Side-chain changes in a minibinder against uracil-DNA glycosylase

The target is uracil-DNA glycosylase from Brevibacillus.

Target sequence: MADTNRFHCCATCQHFCVNKGGKGVKTTYSCGRLGYETKPSYRFDCWQPTERVCKLVEKENLSL

Starting binder sequence: SAAAQFENTLSVLVEIMMEEDSGDAVDDYADVFIDVLKDLRHEMRFARRAFRRIARRQLRLVQKLRRKHPRAHRRLVRAIRRLINS

In silico complex, binder last:
């Protein structure tokens, strides 16, 4: 059984994009690499954590 | 559970903000945090007491930001309290 890495979510991905649509438009989120719409808490195998997130993962002795 | 996944994401966002040096980047992560908490509030619309318990845990968690990012901390506290009281 694979250990759960608590940092593994789209919000920590280097390709995570925040799309602010201006006044009265709900913020949306997308993957800048694969182009799909996502949410911060979603989790996919394509995950590529930022360098800062990699350091946090290492600090907690979690698997990448 | 869905609620546990949201709470984990909220805690991760605080850890990212603690590692950030740029005020603009911290503000962007704070916006994401608030949006996630709003989504959780909607998901827990029939369990408001349970939502408030989670949100109060977030009030304690964001105290980590008080010294390094005091503006973002004030924004987050204000937003969390608003969601608890609405």
């Amino acid at each position: 059984m694979a250990d759960t890495n608590r940092f593994h979510c789209c919000a920590t991905c280097q390709h995570f994009c925040v799309n602010k649509g201006g006044k009265g438009v709900k913020t949306t989120y997308s993957c800048g690499r694969l182009g799909y719409e996502t949410k911060p808490s979603y989790r996919f195998d394509c995950w590529q954590p930022t360098e800062r997130v990699c350091k946090l993962v290492e600090k907690e002795n979690l698997s990448l | 559970s869905a609620a546990a996944q949201f709470e984990n994401t909220l805690s991760v966002l605080v850890e990212i903000m603690m590692e950030e040096d740029s005020g603009d980047a911290v503000d962007d992560y704070a916006d994401v945090f608030i949006d996630v908490l709003k989504d959780l509030r909607h998901e827990m619309r029939f369990a408001r007491r349970a939502f408030r318990r989670i949100a109060r845990r977030q009030l304690r968690l964001v105290q980590k930001l008080r010294r390094k990012h005091p503006r973002a901390h004030r924004r987050l506290v204000r937003a969390i309290r608003r969601l608890i009281n609405s």

All structures and binding outcomes described here are computed predictions, not measurements.

1. Problem: What does Val32→Gln do in the binder's second helix? Solution: Predicted affinity increases, and the change is kept. Valine rests against target Pro40, while glutamine reaches Tyr29 as well. The wider contact may outweigh the loss of a hydrogen bond from binder Asn8 to the backbone of target Arg6.

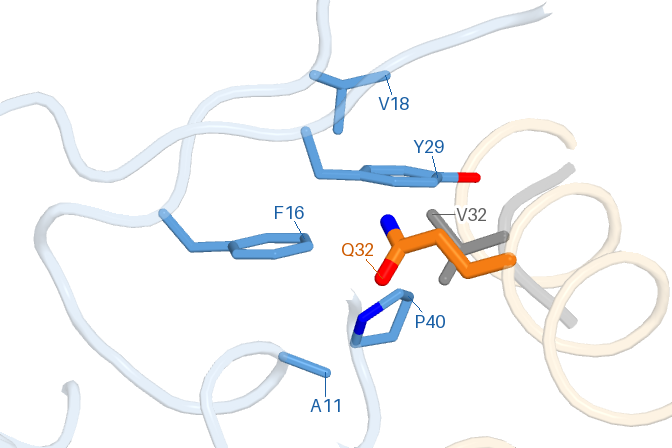
Val32→Gln, with the old side chain gray, the new one orange, and target residues, including Tyr29 and Pro40, blue. Only one of the repeated predictions is pictured each time, with dashes for its possible hydrogen bonds; the text follows the consensus of the predictions, so the two can differ.

2. Problem: How does Asp28→Trp, in the same helix, compare with the best design so far? Solution: This variant is expected to be a much weaker binder and is dropped. Aspartate forms a salt bridge with target Lys20, which bulky, neutral tryptophan cannot do. That may be the cause, but the variant cannot be placed reliably on the target.

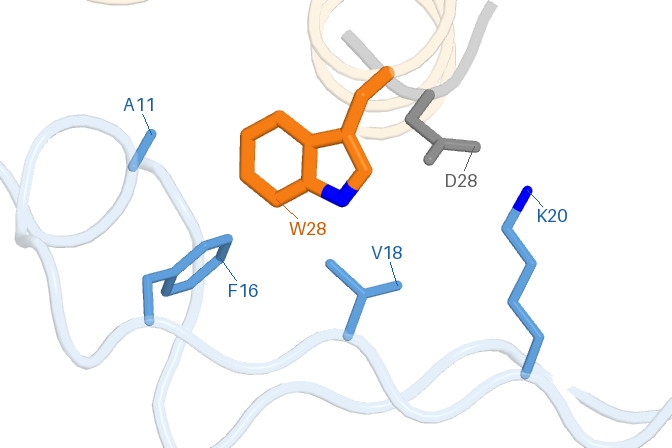
Asp28→Trp with target Phe16, Val18 and Lys20.

3. Problem: What follows from Asp35→Met in the second helix? Solution: Predicted affinity is far lower, so aspartate stays. Its hydrogen bond to target Tyr29 gives way to packing, and binder Gln32 gains contact with target Phe16. A long, nonpolar side chain seems to suit this site poorly despite the added packing.

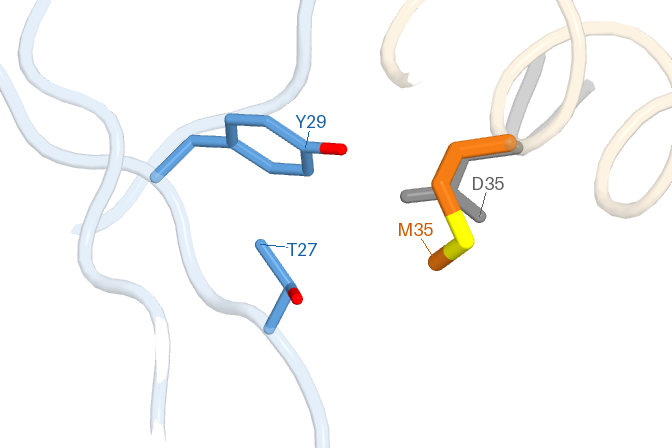
Asp35→Met with target Thr27 and Tyr29.

4. Problem: How does Asn8→Glu fare in the binder's first helix? Solution: It is computed to be unfavorable and is set aside. Both side chains lie against target Arg6, and the new negative charge yields no salt bridge. The contacts leave the decline unexplained.

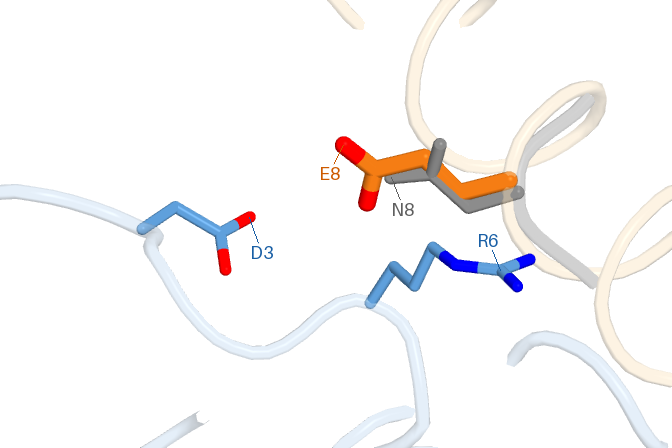
Asn8→Glu with target Asp3 and Arg6.

5. Problem: What happens with Val36→Ile in the second helix? Solution: Predicted affinity decreases, and valine remains. Either residue meets target Pro40, but binder Asp39 loses a salt bridge to target Lys39. Meanwhile, binder Asn8 regains its backbone hydrogen bond and binder Glu19 pairs with target Lys59. The extra carbon may shift how the binder sits.

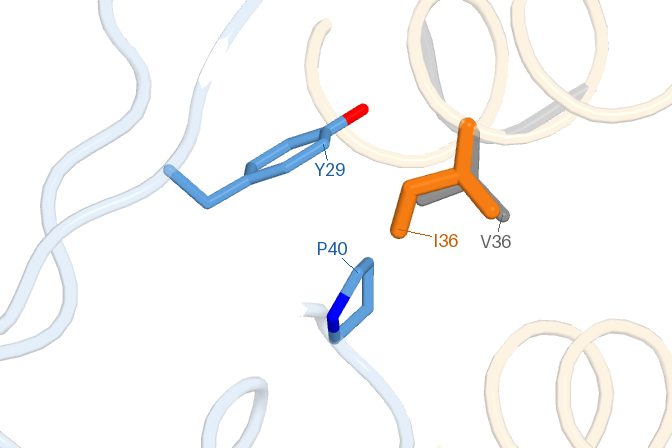
Val36→Ile with target Tyr29 and Pro40, the old binder superimposed on the new pose.

6. Problem: What is the effect of Asp39→Gln, farther along that helix? Solution: A weaker binder is expected, and the change is discarded. The salt bridge with target Lys39 becomes simple packing. Binder Asn8 recovers its hydrogen bond, but the charge pair appears to matter more.

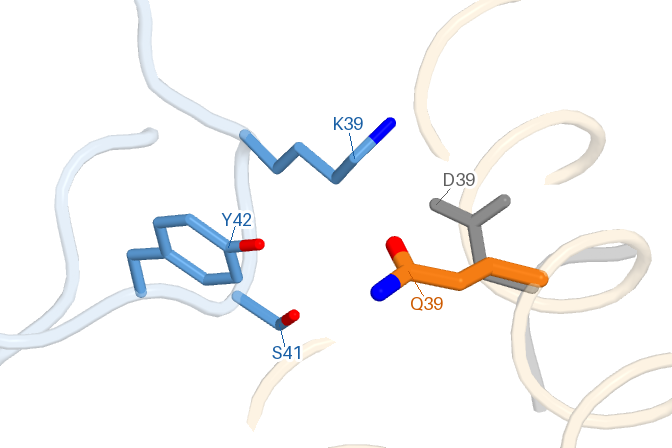
Asp39→Gln with target Lys39, Ser41 and Tyr42.

7. Problem: What does Glu15→Thr do in the first helix? Solution: Predicted affinity is higher, making this the best design so far. Glutamate only grazes target Arg6, whereas threonine hydrogen-bonds to it and nestles against target Phe7. Its hydroxyl and methyl groups plausibly suit this mixed polar and aromatic patch. Binder Asn8 also bonds to the Arg6 backbone again.

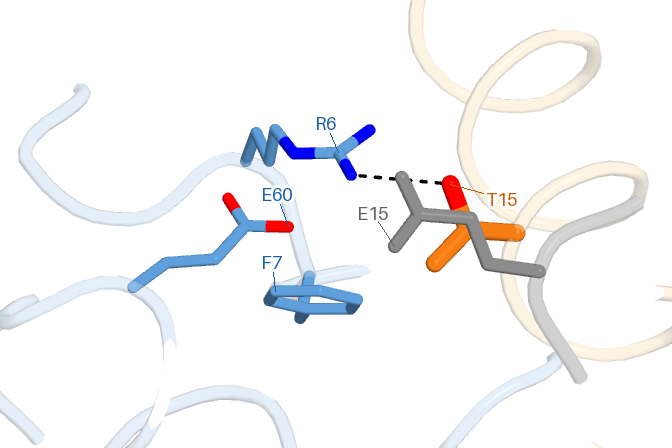
Glu15→Thr with target Arg6, Phe7 and Glu60.

8. Problem: How does Lys64→Arg fare in the binder's third helix? Solution: Predicted affinity is about the same, and lysine stays. Neither side chain makes lasting contact with the target, which probably explains the result.

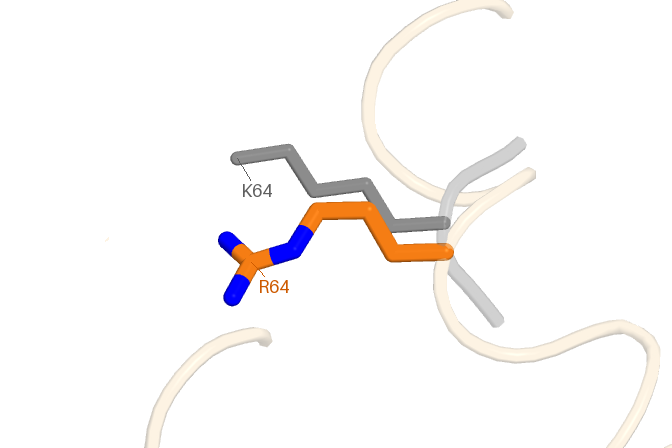
Lys64→Arg, with no target residue near enough to draw.

9. Problem: What comes of Ser11→Lys in the first helix? Solution: The change is computed to be roughly neutral and is not adopted. Serine hydrogen-bonds to target Arg6, while lysine merely brushes it, suggesting that this bond is dispensable.

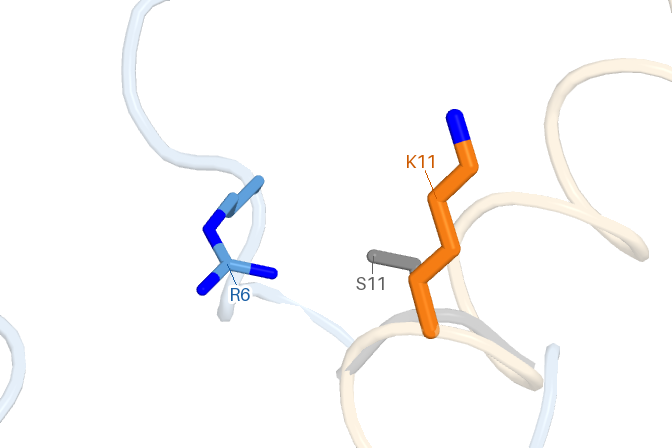
Ser11→Lys with target Arg6.

10. Problem: What does Ile16→Leu do in the same helix? Solution: This variant is expected to be a stronger binder and is carried forward. Isoleucine lightly touches target Thr12 and Leu56, and leucine adds equally faint contact with Val53. Elsewhere, binder Gln5 gains a hydrogen bond to the backbone of target His8, and binder Phe6 settles against target Ser41. The different branching may seat the whole helix better.

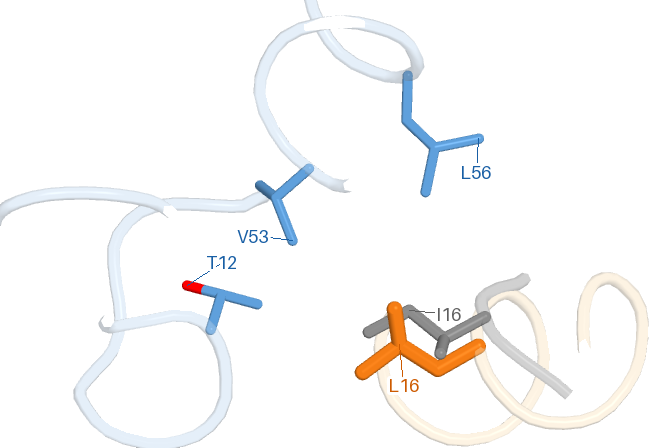
Ile16→Leu with target Thr12, Val53 and Leu56.

11. Problem: How does Thr9→Tyr, also in the first helix, compare? Solution: Predicted affinity decreases sharply, so threonine is retained. Tyrosine keeps the contacts with target Pro40 and Ser41 and adds Ala11, while binder Glu19 pairs with target Lys59. However, binder Gln5 loses its hydrogen bonds to the target backbone at His8 and Ser41, and binder Phe6 loses its packing. The large ring probably pries this end of the helix away.

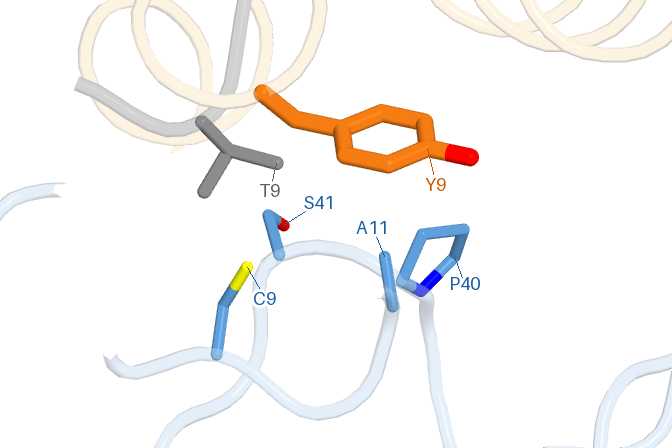
Thr9→Tyr with target Ala11, Pro40 and Ser41.

12. Problem: What follows from Phe6→Met, early in that helix? Solution: It is computed to be favorable and joins the best design so far. Methionine has less contact with target Ser41 than phenylalanine does, while binder Thr15 now reaches target Leu56. Removing the rigid ring may let the helix settle, though the local contacts do not explain the gain.

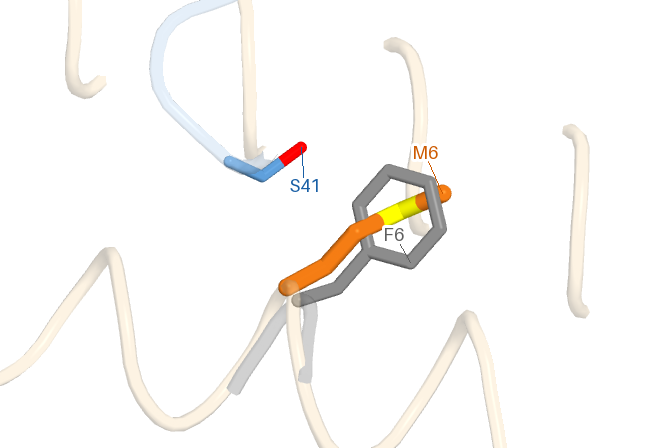
Phe6→Met with target Ser41.

13. Problem: What happens with Asp35→Ser in the second helix? Solution: Predicted affinity hardly moves, and aspartate stays. Serine only skims target Tyr29, giving up the hydrogen bond, and binder Asp31 loses its salt bridge with target Lys20. Methionine's earlier penalty therefore more likely reflects its size or nonpolar character than the missing bond.

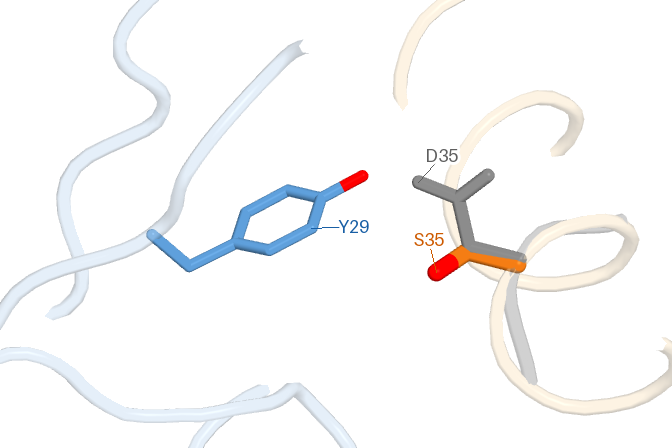
Asp35→Ser with target Tyr29.

14. Problem: How does Leu13→Trp fare in the first helix? Solution: Binding is expected to be about as strong, so leucine remains. Leucine scarcely reaches target Ala11, whereas tryptophan presses against both Ala11 and Pro40. Binder Gln32 trades target Phe16 for Val18, and binder Gln5 and Ser11 lose hydrogen bonds to target Ser41 and Arg6, respectively. Gains and losses seem to cancel.

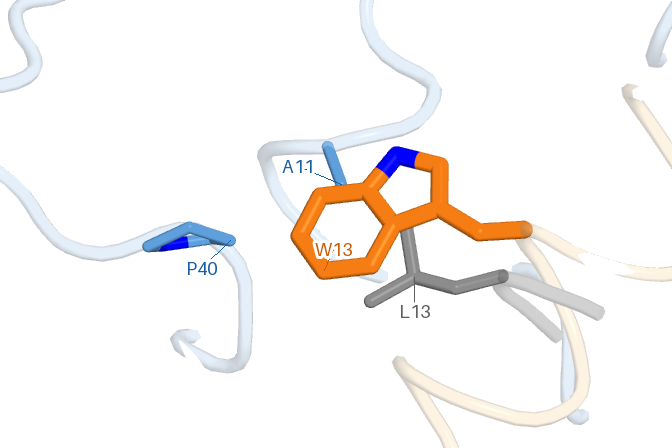
Leu13→Trp with target Ala11 and Pro40.

15. Problem: What does Glu20→Asp do in the loop after the first helix? Solution: Predicted affinity is essentially unchanged, and glutamate is kept. The shorter acid loses the salt bridge with target Arg52, and binder Thr15 parts from target Leu56. A new hydrogen bond between the backbone of binder Glu19 and target Arg52 may compensate.

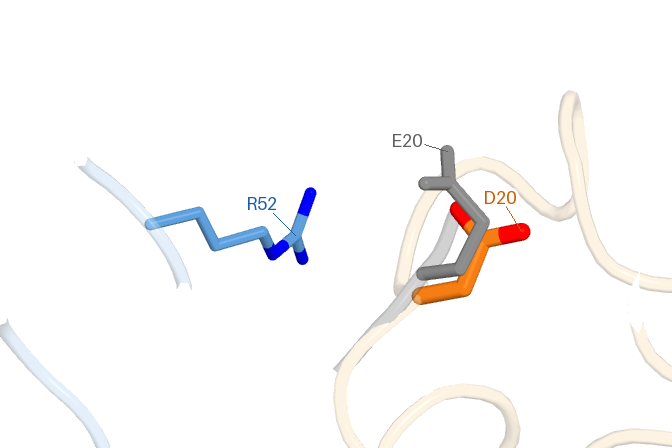
Glu20→Asp with target Arg52.

16. Problem: What is the effect of Val12→Glu in the first helix? Solution: It is computed to be strongly unfavorable and is dropped. Glutamate keeps valine's packing against target Arg6 and Phe7 and adds a salt bridge to Arg6. Yet binder Ser11 loses its hydrogen bond to that arginine, and binder Thr15 loses target Leu56. Partly burying a charge beside Phe7 probably costs more than the bridge returns.

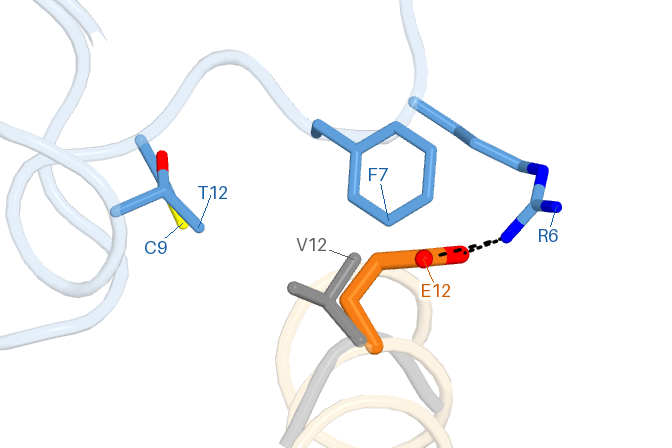
Val12→Glu with target Arg6, Phe7, Cys9 and Thr12.

The best design overall is variant 12, which combines Val32→Gln, Glu15→Thr, Ile16→Leu and Phe6→Met. Its predicted affinity is far higher than that of the starting design, and its interface is modelled with confidence.

Final binder sequence: SAAAQMENTLSVLVTLMMEEDSGDAVDDYADQFIDVLKDLRHEMRFARRAFRRIARRQLRLVQKLRRKHPRAHRRLVRAIRRLINS

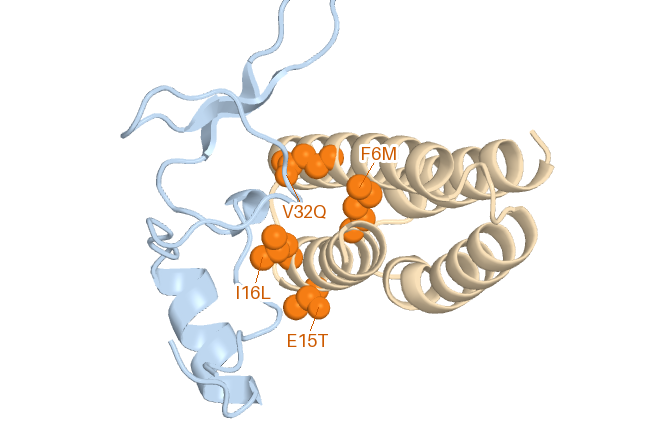
The final complex, with the target pale blue, the binder pale orange, and side chains that differ from the start as orange spheres.

The predictions favor a binder that lays two helices against this target. On the first, Gln5 and Asn8 hydrogen-bond to the target backbone, and compact Thr9 fits against target Pro40 and Ser41. Nonpolar Val12 and small, polar Thr15 cover target Arg6 and Phe7. Methionine at binder position 6 and leucine at 16 are preferred, though their own contacts are light.

On the second helix, the predictions favor Gln32 spanning target Phe16, Tyr29 and Pro40, valine at binder position 36, and a short polar residue at 35. Aspartates at binder positions 28 and 39 supply partners for target Lys20 and Lys39.

The changes most worth avoiding, by these predictions, are large aromatic rings at binder positions 9 and 28, methionine at 35 and an acid at 12. Glutamate at 8, isoleucine at 36 and glutamine at 39 carry smaller penalties. An added contact does not by itself raise predicted affinity, so each change is best judged across the whole interface.